# Antibody Fv variants against a bacterial response regulator

The target is a bacterial response regulator, possibly a single domain of the protein: MVPEDRTLLIIEDDRAFASVMRDFGRERGFKCIVAETGETGLHFAQYYKPSAIILDIGLPGIDGWTVMERLKENPETRHIPVHFMSANDANLDALRMGAIGYLTKPVDMKKLEKAFGNIEDILSKPVKRLLVVEDDAIQQESIRQLIGEDDIHIVAVPTGEKALEELESNRYDCMVLIWAWKT

The starting Fv, numbered sequentially along each chain: VH: QVQLVESGPALVKPTQTLTLTCSFSGFSLSTSNIGVSWIRQPPGKALEWLALIFSDDEKFYSSSLKTRLTISKDTSKSQVVLTMTNMDPVDTATYYCARRYRFPGRFTDDFDLWGRGTLVTVSS VL: QPVLTQPPSASGTPGQRVTISCSGSSSDIGADDVSWYQQVPGTAPKLLIYGDSNRPSGVPDRFSGSKSATSASLAISGLQSEDEADYYCAALDTDEPVDMVFGGGTKLTVL

Structure prediction before any mutation:
Amino acid sequence: MVPEDRTLLIIEDDRAFASVMRDFGRERGFKCIVAETGETGLHFAQYYKPSAIILDIGLPGIDGWTVMERLKENPETRHIPVHFMSANDANLDALRMGAIGYLTKPVDMKKLEKAFGNIEDILSKPVKRLLVVEDDAIQQESIRQLIGEDDIHIVAVPTGEKALEELESNRYDCMVLIWAWKT
Amino acid sequence: QVQLVESGPALVKPTQTLTLTCSFSGFSLSTSNIGVSWIRQPPGKALEWLALIFSDDEKFYSSSLKTRLTISKDTSKSQVVLTMTNMDPVDTATYYCARRYRFPGRFTDDFDLWGRGTLVTVSS
Amino acid sequence: QPVLTQPPSASGTPGQRVTISCSGSSSDIGADDVSWYQQVPGTAPKLLIYGDSNRPSGVPDRFSGSKSATSASLAISGLQSEDEADYYCAALDTDEPVDMVFGGGTKLTVL
């Protein structure tokens, strides 16, 4: 078996800009594929299982918000880090949907370097932050004992409201919802 | 036993429409890492990729030929069908169907299983 | 659309090592996987090398692949008479979503 490739899916309808991002990603050691529509992007996410996705919000047909929603709804693609591009300032909305960052167009070299730096940071780290929603401190400790991984930092909150506040302020790689907390 | 078998006419007249059927067995097109492609090879010349279809019915065509090509599948019959319109003598070739397979952890995918091919001659 | 250039022919004698090159007009070879196909005359192509250097099950280890930024190479060591075939390199066309581009092919003659 060969080492796994670091792959980048670029979902962007502007062929010239997609080519710039692809060339930049290749210089940083990514194997890149471009999808010119949201529908093709969803297919490539499932078929190629990329390491990360750069997603333009302003796509023809289904837009980037819809693409993001479907990626996160699908168990086979929901874990893939997504970096948004937008003509508008939609920073908070992108982060609330689980994006790892965003770019505002027009994009210069400094913005590209930052975006790829964020992608590289996420890909180079093991799962680091887990959010647990559980109102019982004894149950919280039981969950910590069950998971027991050296490289996982568990943050526990007692309510769904607190979990939403935490997701707005910090990034997490995974979330565990304990069904009983909703009562 | 995993295989693909091409079928269709050996002779087609110029301007006619070619229809080729790929019948496969030993695998299912419902698998997410598999597609079925058509590739052709004119006598004594290089291979030329034509079309690809996936389990979710996503379809792709050679950019130079896409106005002449239609690919479809019938999952219940384990068949993939290629239609190519307005045939010309330069389209004389052996036509292959092939399984397109993405190896785990790889970026690209490859044609890991080929049919024996079927020669199509376009002549008046 | 990238062009993959191969020498039209190559030759060797049994037991020798032969190398077949595949060069691209851009850095796409260096950035993407290259595969190799063997086609014995009168038969369908067979996948020989994938991912630049990996052999599928059933391919002898005397076939090896390597790649640099602008070229890929297929090496055949311990050349045998049954190695007489056409050899094609292939790669994705990076300007298209899934288009596979084949090299022009190299006819290997075993003398």
């Amino acid at each position: 078996m060969v080492p796994e490739d670091r792959t980048l899916l670029i979902i962007e309808d502007d062929r010239a800009f997609a080519s710039v991002m692809r060339d930049f990603g290749r210089e940083r050691g990514f194997k890149c594929i471009v999808a010119e529509t949201g529908e093709t992007g969803l297919h490539f996410a499932q078929y190629y299982k990329p390491s990360a996705i750069i997603l333009d919000i302003g796509l023809p047909g289904i837009d980037g918000w819809t693409v993001m929603e479907r990626l996160k709804e699908n168990p086979e693609t929901r874990h893939i880090p997504v970096h948004f591009m937008s003509a508008n300032d939609a920073n908070l909305d992108a982060l609330r949907m689980g994006a790892i960052g965003y770019l505002t167009k027009p994009v210069d070299m400094k913005k590209l370097e930052k975006a790829f730096g964020n992608i590289e940071d996420i890909l180079s780290k093991p799962v680091k932050r887990l959010l647990v929603v559980e109102d019982d401190a004894i149950q919280q400790e039981s969950i910590r004992q069950l998971i027991g991984e050296d490289d996982i930092h568990i943050v526990a909150v007692p309510t769904g409201e607190k979990a939403l506040e935490e997701l707005e302020s910090n990034r997490y790689d995974c979330m565990v919802l304990i069904w009983a907390w909703k009562t | 036993q995993v295989q693909l078998v091409e079928s269709g006419p050996a002779l087609v007249k110029p301007t006619q429409t070619l229809t080729l059927t790929c019948s496969f067995s030993g695998f299912s097109l419902s698998t997410s890492n598999i597609g079925v492609s058509w590739i052709r090879q004119p006598p004594g010349k290089a291979l030329e990729w034509l079309a690809l279809i996936f389990s979710d019915d996503e379809k792709f065509y050679s950019s130079s030929l896409k106005t002449r090509l239609t690919i479809s599948k019938d999952t219940s019959k384990s068949q993939v069908v290629l239609t190519m319109t307005n045939m010309d003598p330069v389209d004389t070739a052996t036509y292959y169907c092939a399984r397109r397979y993405r190896f785990p952890g790889r970026f690209t995918d490859d044609f890991d299983l080929w049919g024996r091919g079927t020669l199509v001659t376009v002549s008046s | 659309q990238p062009v993959l250039t191969q020498p039209p022919s190559a030759s060797g004698t049994p037991g020798q090592r032969v190398t077949i090159s595949c060069s691209g007009s851009s850095s796409d070879i260096g950035a993407d996987d290259v595969s190799w196909y063997q086609q014995v005359p009168g038969t369908a192509p067979k996948l020989l090398i994938y991912g630049d250097s990996n052999r599928p099950s059933g391919v002898p280890d005397r076939f090896s692949g390597s790649k640099s930024a602008t070229s890929a190479s297929l090496a055949i060591s311990g050349l045998q008479s049954e190695d007489e075939a056409d050899y094609y390199c292939a790669a994705l066309d990076t300007d298209e979503p899934v288009d596979m581009v084949f090299g022009g092919g190299t006819k290997l003659t075993v003398l």

Every structure and outcome here comes from a structure prediction model, and no binding has been measured.

1. Light-chain Val98Pro edits a CDR-L3 residue that rests against target Phe44. The modelled interaction gets stronger, and this variant becomes the parent. Proline keeps the Phe44 contact and, following light-chain Pro97, probably stiffens the loop while still offering a nonpolar surface.

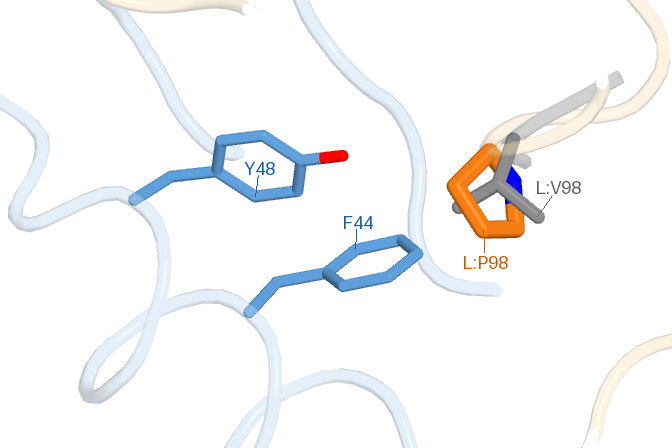
Light-chain Val98Pro beside target Phe44 and Tyr48, with the old side chain gray, the new one orange and target residues blue. Dashes in these pictures mark polar contacts in a single prediction; only those that persist from model to model count as bonds in the text.

2. Heavy-chain Phe60Gly and Arg106Thr come with light-chain Asp32Asn. In the parent, Phe60 covers target Thr40, His43 and Phe44, while Arg106 and Asp32 form salt bridges to target Asp5 and Arg26, respectively. The variant scores below the parent and is dropped. Gly60 and Asn32 have no lasting contacts, Thr106 only grazes target Asp5 and Thr7, and light-chain Pro98 leaves target Phe44. Any of these losses could contribute.

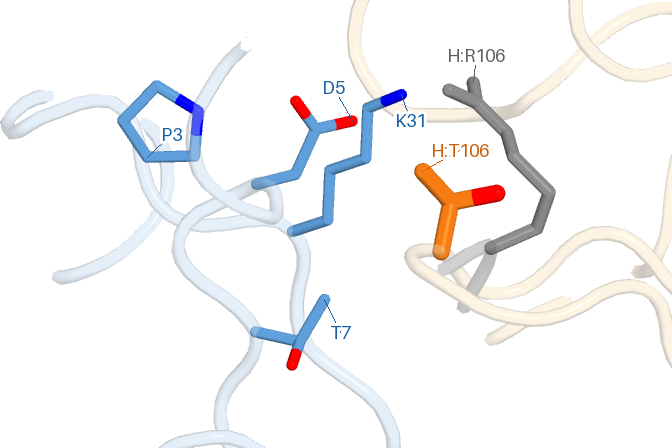
Heavy-chain Arg106Thr with target Pro3, Asp5, Thr7 and Lys31.

3. Heavy-chain Ser32Asp alters a CDR-H1 residue that just brushes target Gln46 and Tyr47. The edit is computed to be strongly unfavorable and is not kept. The model cannot place the Fv reliably, a result the serine's faint contacts do not explain.

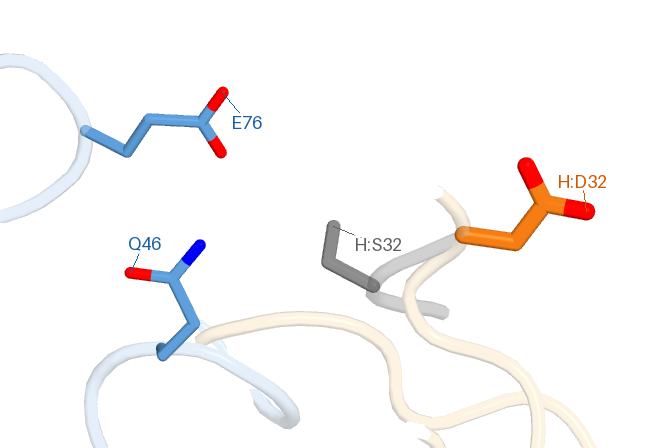
Heavy-chain Ser32Asp laid onto the parent's pose, near target Gln46 and Glu76.

4. Heavy-chain Arg102Pro replaces a CDR-H3 arginine that lies against target Tyr47 and Tyr48 and hydrogen-bonds to the Tyr47 backbone, close to the like-charged target Lys49. This variant underperforms badly in silico, so the parent stands. No dependable complex emerges. Proline probably cannot reach across the tyrosines and may also distort the loop.

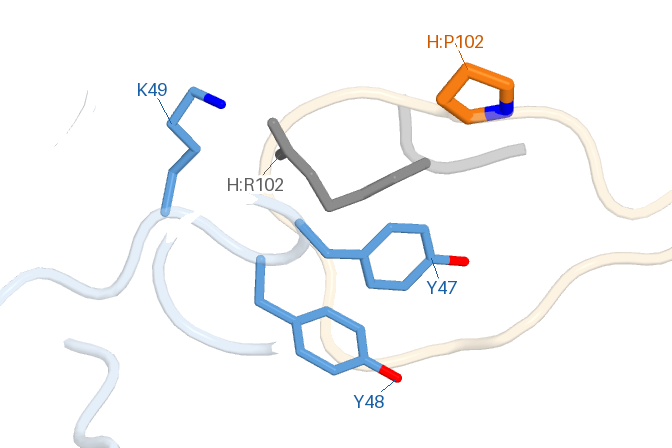
Heavy-chain Arg102Pro with target Tyr47, Tyr48 and Lys49.

5. Heavy-chain Ser32Tyr and Phe54Asp are combined with light-chain Pro97Lys. Ser32 skims target Gln46 and Tyr47, Phe54 sits against target His43 and Tyr47, and Pro97 meets target Ile33 and Phe44. The modelled interface deteriorates sharply, and all three edits are discarded. The binding pose becomes uncertain. Putting charges into two largely nonpolar contacts is a plausible cause, but the tyrosine could also be responsible.

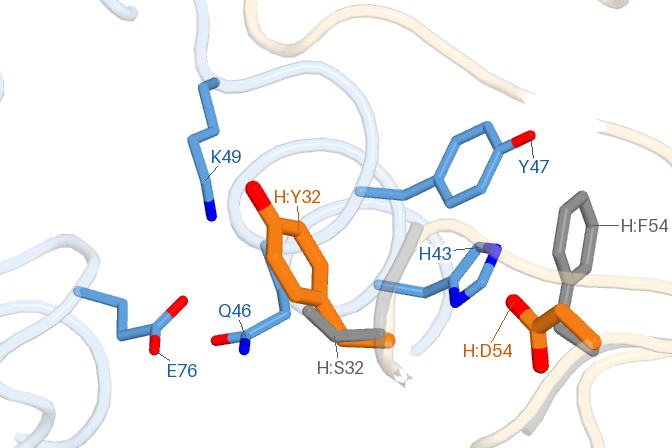
Heavy-chain Ser32Tyr and Phe54Asp laid onto the parent's pose, with target His43, Gln46 and Tyr47.

6. Heavy-chain Ser32Gly removes the small side chain bordering target Gln46 and Tyr47. It scores far below the parent and is set aside. Again the Fv has no reliable placement. Glycine adds neither bulk nor charge, so crowding or repulsion alone cannot explain this position's sensitivity.

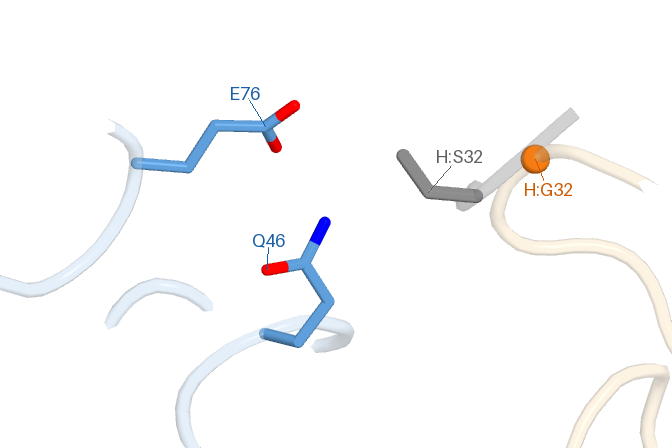
Heavy-chain Ser32Gly near target Gln46 and Glu76.

7. Heavy-chain Ser32Pro puts a rigid ring at the same lightly touching site by target Gln46 and Tyr47. The modelled interaction gets much weaker, and serine stays. The model settles on no convincing pose. Since such different replacements share this result, serine may support the shape of CDR-H1, though its target contacts cannot establish that.

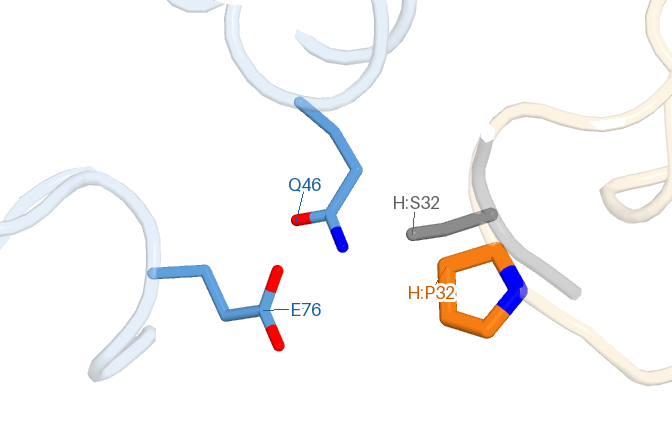
Heavy-chain Ser32Pro laid onto the parent's pose, near target Gln46 and Glu76.

8. Heavy-chain Glu58Ser shortens and neutralizes a CDR-H2 residue leaning on target His43. The variant outperforms the parent in silico and takes its place. Serine keeps that contact and adds a hydrogen bond to His43. Elsewhere, heavy-chain Ser32 settles against target Gln46, and heavy-chain Arg106 hydrogen-bonds to the backbone of target Pro3. The new bonds may help, as may removing a negative charge near target Glu39.

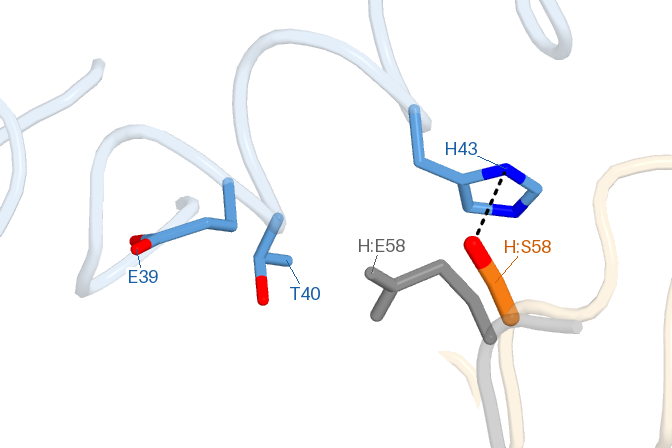
Heavy-chain Glu58Ser with target Glu39, Thr40 and His43.

9. Heavy-chain Ser58Met and Arg102Lys come with light-chain Asp99Asn. Ser58 hydrogen-bonds to target His43, Arg102 engages target Tyr47 and Tyr48, and Asp99 has no persistent target contact. The modelled interface improves, and all three edits pass into the new parent. Met58 trades the hydrogen bond for contact with both target Thr40 and His43. Lys102 still lies along the tyrosines without bonding to the Tyr47 backbone, and Asn99 stays clear of the target. Both lost hydrogen bonds appear dispensable here, but no single edit can be credited.

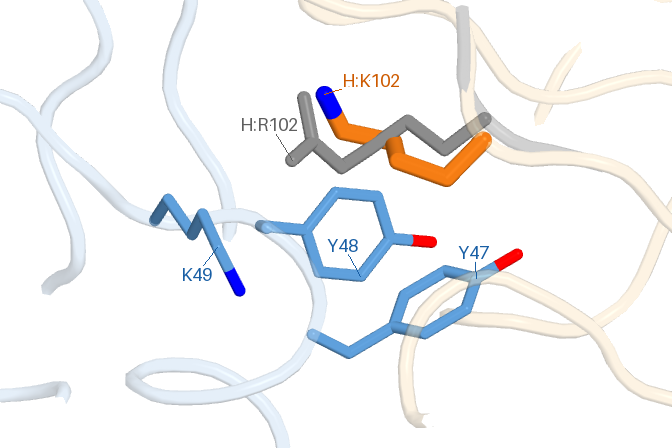
Heavy-chain Arg102Lys with target Tyr47, Tyr48 and Lys49.

10. Heavy-chain Arg100Val changes a CDR-H3 residue in only glancing contact with target Tyr47 and Tyr48. It is computed to be highly unfavorable, and the parent is retained. Valine merely grazes Tyr47. Heavy-chain Phe107 gains target Leu8 but loses its backbone hydrogen bond and packing with target Asp5, while heavy-chain Asp109 no longer rests on Tyr47. These shifts suggest that the arginine organizes the loop.

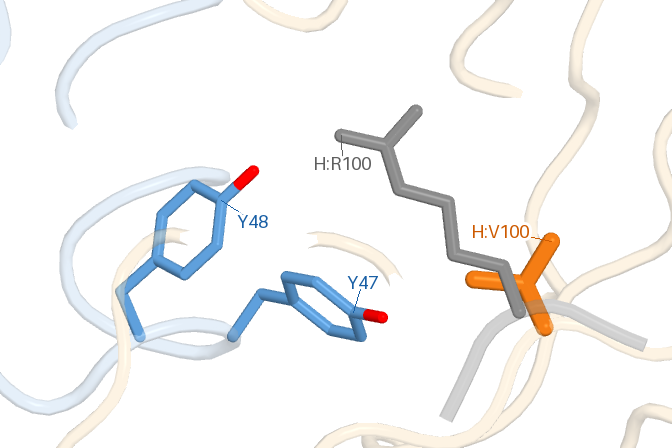
Heavy-chain Arg100Val with target Tyr47 and Tyr48.

11. Heavy-chain Phe54Pro replaces the CDR-H2 aromatic ring set against target His43 and Tyr47. The variant scores well below the parent and goes no further. Proline still touches both residues, but heavy-chain Phe60 loses target Thr40, and light-chain Asp95 loses its backbone hydrogen bond to target Arg15. A smaller, nonaromatic ring may fill the site poorly and shift the Fv.

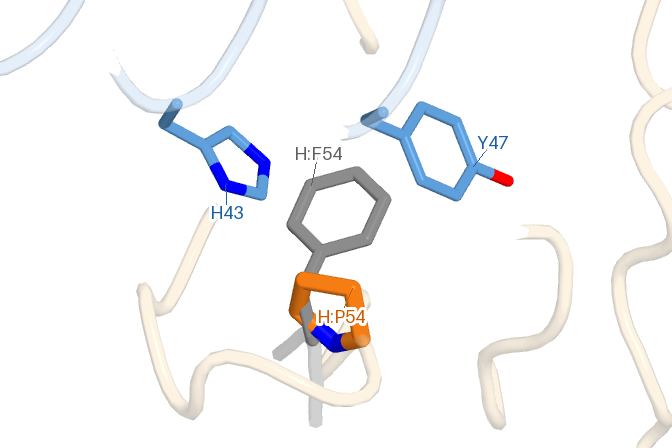
Heavy-chain Phe54Pro with target His43 and Tyr47.

12. Light-chain Ala31Gly removes a CDR-L1 methyl group that touches target Arg26. The modelled interaction is essentially unchanged, and the edit is not adopted. Glycine only skirts target Arg26 and Lys31, while light-chain Ser27 gains hydrogen bonds to Arg26, which may offset the lost packing.

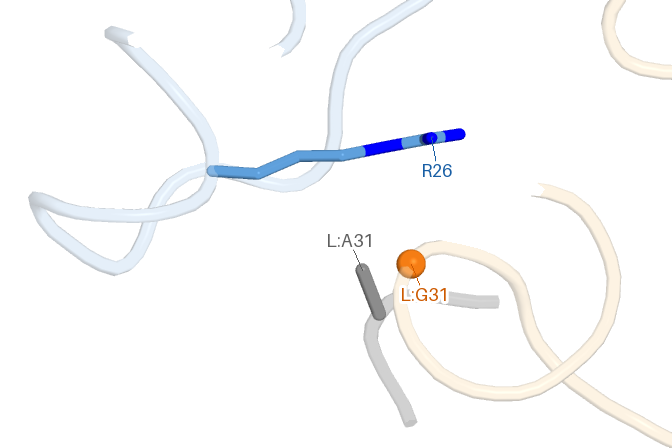
Light-chain Ala31Gly beside target Arg26.

13. Heavy-chain Asn33Tyr joins light-chain Ala31Leu and Asp95Tyr. Asn33 brushes target Tyr47, Ala31 touches target Arg26, and Asp95 makes a backbone hydrogen bond to target Arg15. The combination underperforms in silico and is left behind. Tyr33 reaches target Gln46 and Leu31 keeps Arg26, but Tyr95 hardly meets Arg15, and light-chain Thr94 loses its backbone hydrogen bond to target Arg22. Disturbing CDR-L3 beside these arginines may outweigh the added packing, although the edits cannot be separated.

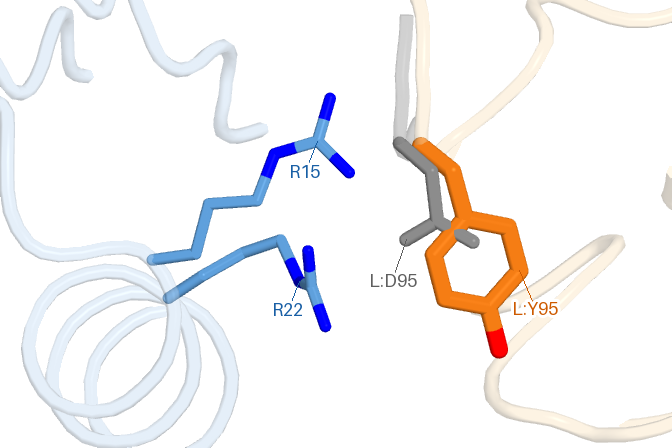
Light-chain Asp95Tyr with target Arg15 and Arg22.

14. Light-chain Pro97Leu edits the CDR-L3 proline that sits against target Ile33 and Phe44. The modelled interaction gets weaker, so proline remains. Leucine holds both contacts, yet light-chain Pro98 loses Phe44, and heavy-chain Arg106 loses its bonds to target Pro3 and Asp5. The site seems to depend on proline's compact, rigid shape as well as its nonpolar character.

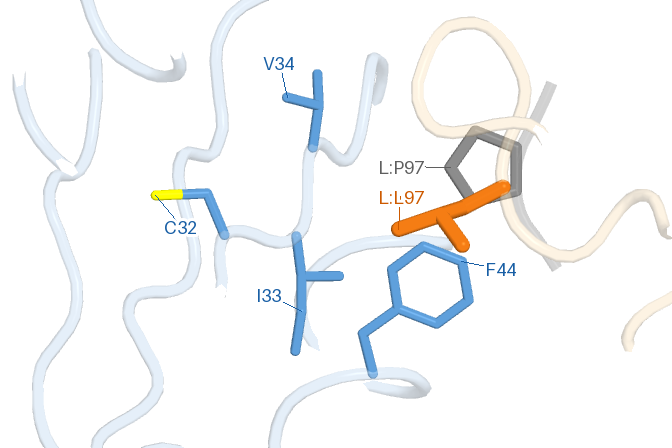
Light-chain Pro97Leu with target Ile33 and Phe44.

15. Light-chain Asp52Glu lengthens a CDR-L2 acid that scarcely reaches target Lys31. The variant scores about level with the parent, which is kept. Glutamate makes no lasting target contact, consistent with a peripheral position.

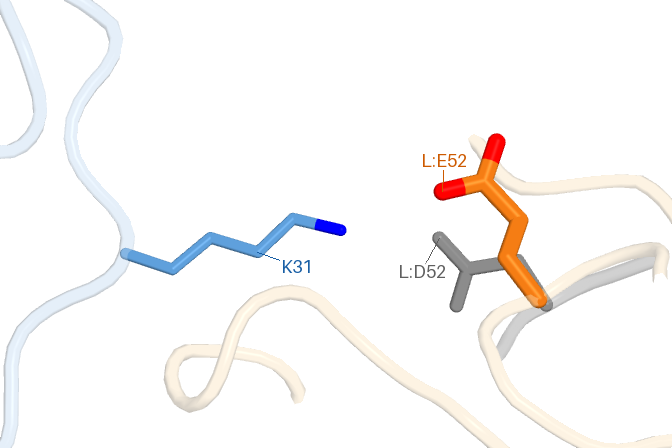
Light-chain Asp52Glu near target Lys31.

16. Heavy-chain Phe107Glu replaces a CDR-H3 residue nestled among target Asp5, Thr7, Lys31, Ile33 and Tyr48, with a backbone hydrogen bond to Asp5. The modelled interface deteriorates markedly, and the edit is dropped. Glutamate retains only Lys31 and Ile33. Heavy-chain Phe60 also loses target His43, though light-chain Asn54 picks up target Val2. A flexible acid probably cannot fill this partly nonpolar pocket and may be repelled by Asp5.

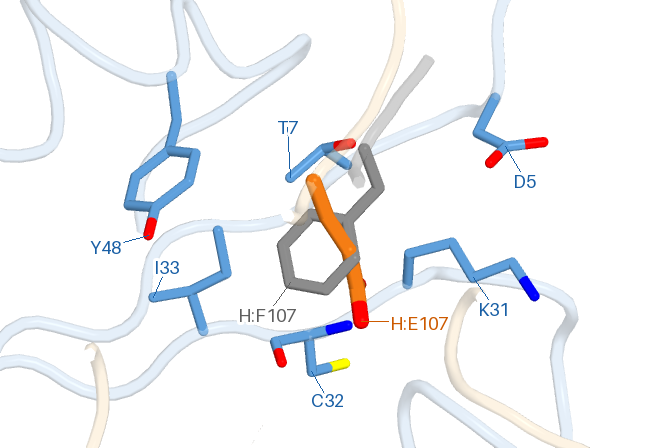
Heavy-chain Phe107Glu with target Asp5, Thr7, Lys31, Ile33 and Tyr48.

The best design is variant 9, which carries heavy-chain Glu58Met and Arg102Lys with light-chain Val98Pro and Asp99Asn. It scores far above the starting Fv, and its interface is predicted with confidence.

Its sequence is: VH: QVQLVESGPALVKPTQTLTLTCSFSGFSLSTSNIGVSWIRQPPGKALEWLALIFSDDMKFYSSSLKTRLTISKDTSKSQVVLTMTNMDPVDTATYYCARRYKFPGRFTDDFDLWGRGTLVTVSS VL: QPVLTQPPSASGTPGQRVTISCSGSSSDIGADDVSWYQQVPGTAPKLLIYGDSNRPSGVPDRFSGSKSATSASLAISGLQSEDEADYYCAALDTDEPPNMVFGGGTKLTVL

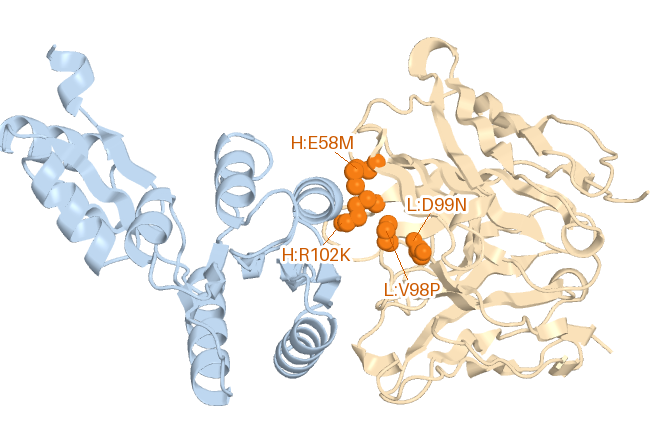
The final complex, with the target pale blue, the Fv pale orange and side chains that differ from the start as orange spheres.

The predictions favor aromatic and nonpolar cover for the target helix running from Thr40 to Tyr48. Heavy-chain Phe54, Phe60 and an uncharged residue at 58 surround target His43, with heavy-chain Asp56 adding a hydrogen bond. A long basic side chain at heavy-chain 102 lies along target Tyr47 and Tyr48, and heavy-chain Asp109 hydrogen-bonds to Tyr47. Light-chain prolines at 97 and 98 suit target Phe44, while heavy-chain Phe107 fills the neighboring pocket by target Ile33.

Around this core, the favored design matches charges. Heavy-chain Arg106 pairs with target Asp5, which also bonds to the CDR-H3 backbone. Light-chain Asp28 and Asp32 pair with target Arg26, light-chain Asp33 with target Lys31, and light-chain Glu96 with target Arg15. Most of these pairs are not tested individually.

The predictions argue against an acid at heavy-chain 107, proline at heavy-chain 54 or 102, and leucine at light-chain 97. They also favor keeping heavy-chain Ser32 and Arg100, whose importance is far greater than their modest contacts suggest. Conservative edits at light-chain 31 and 52 are computed to make little difference.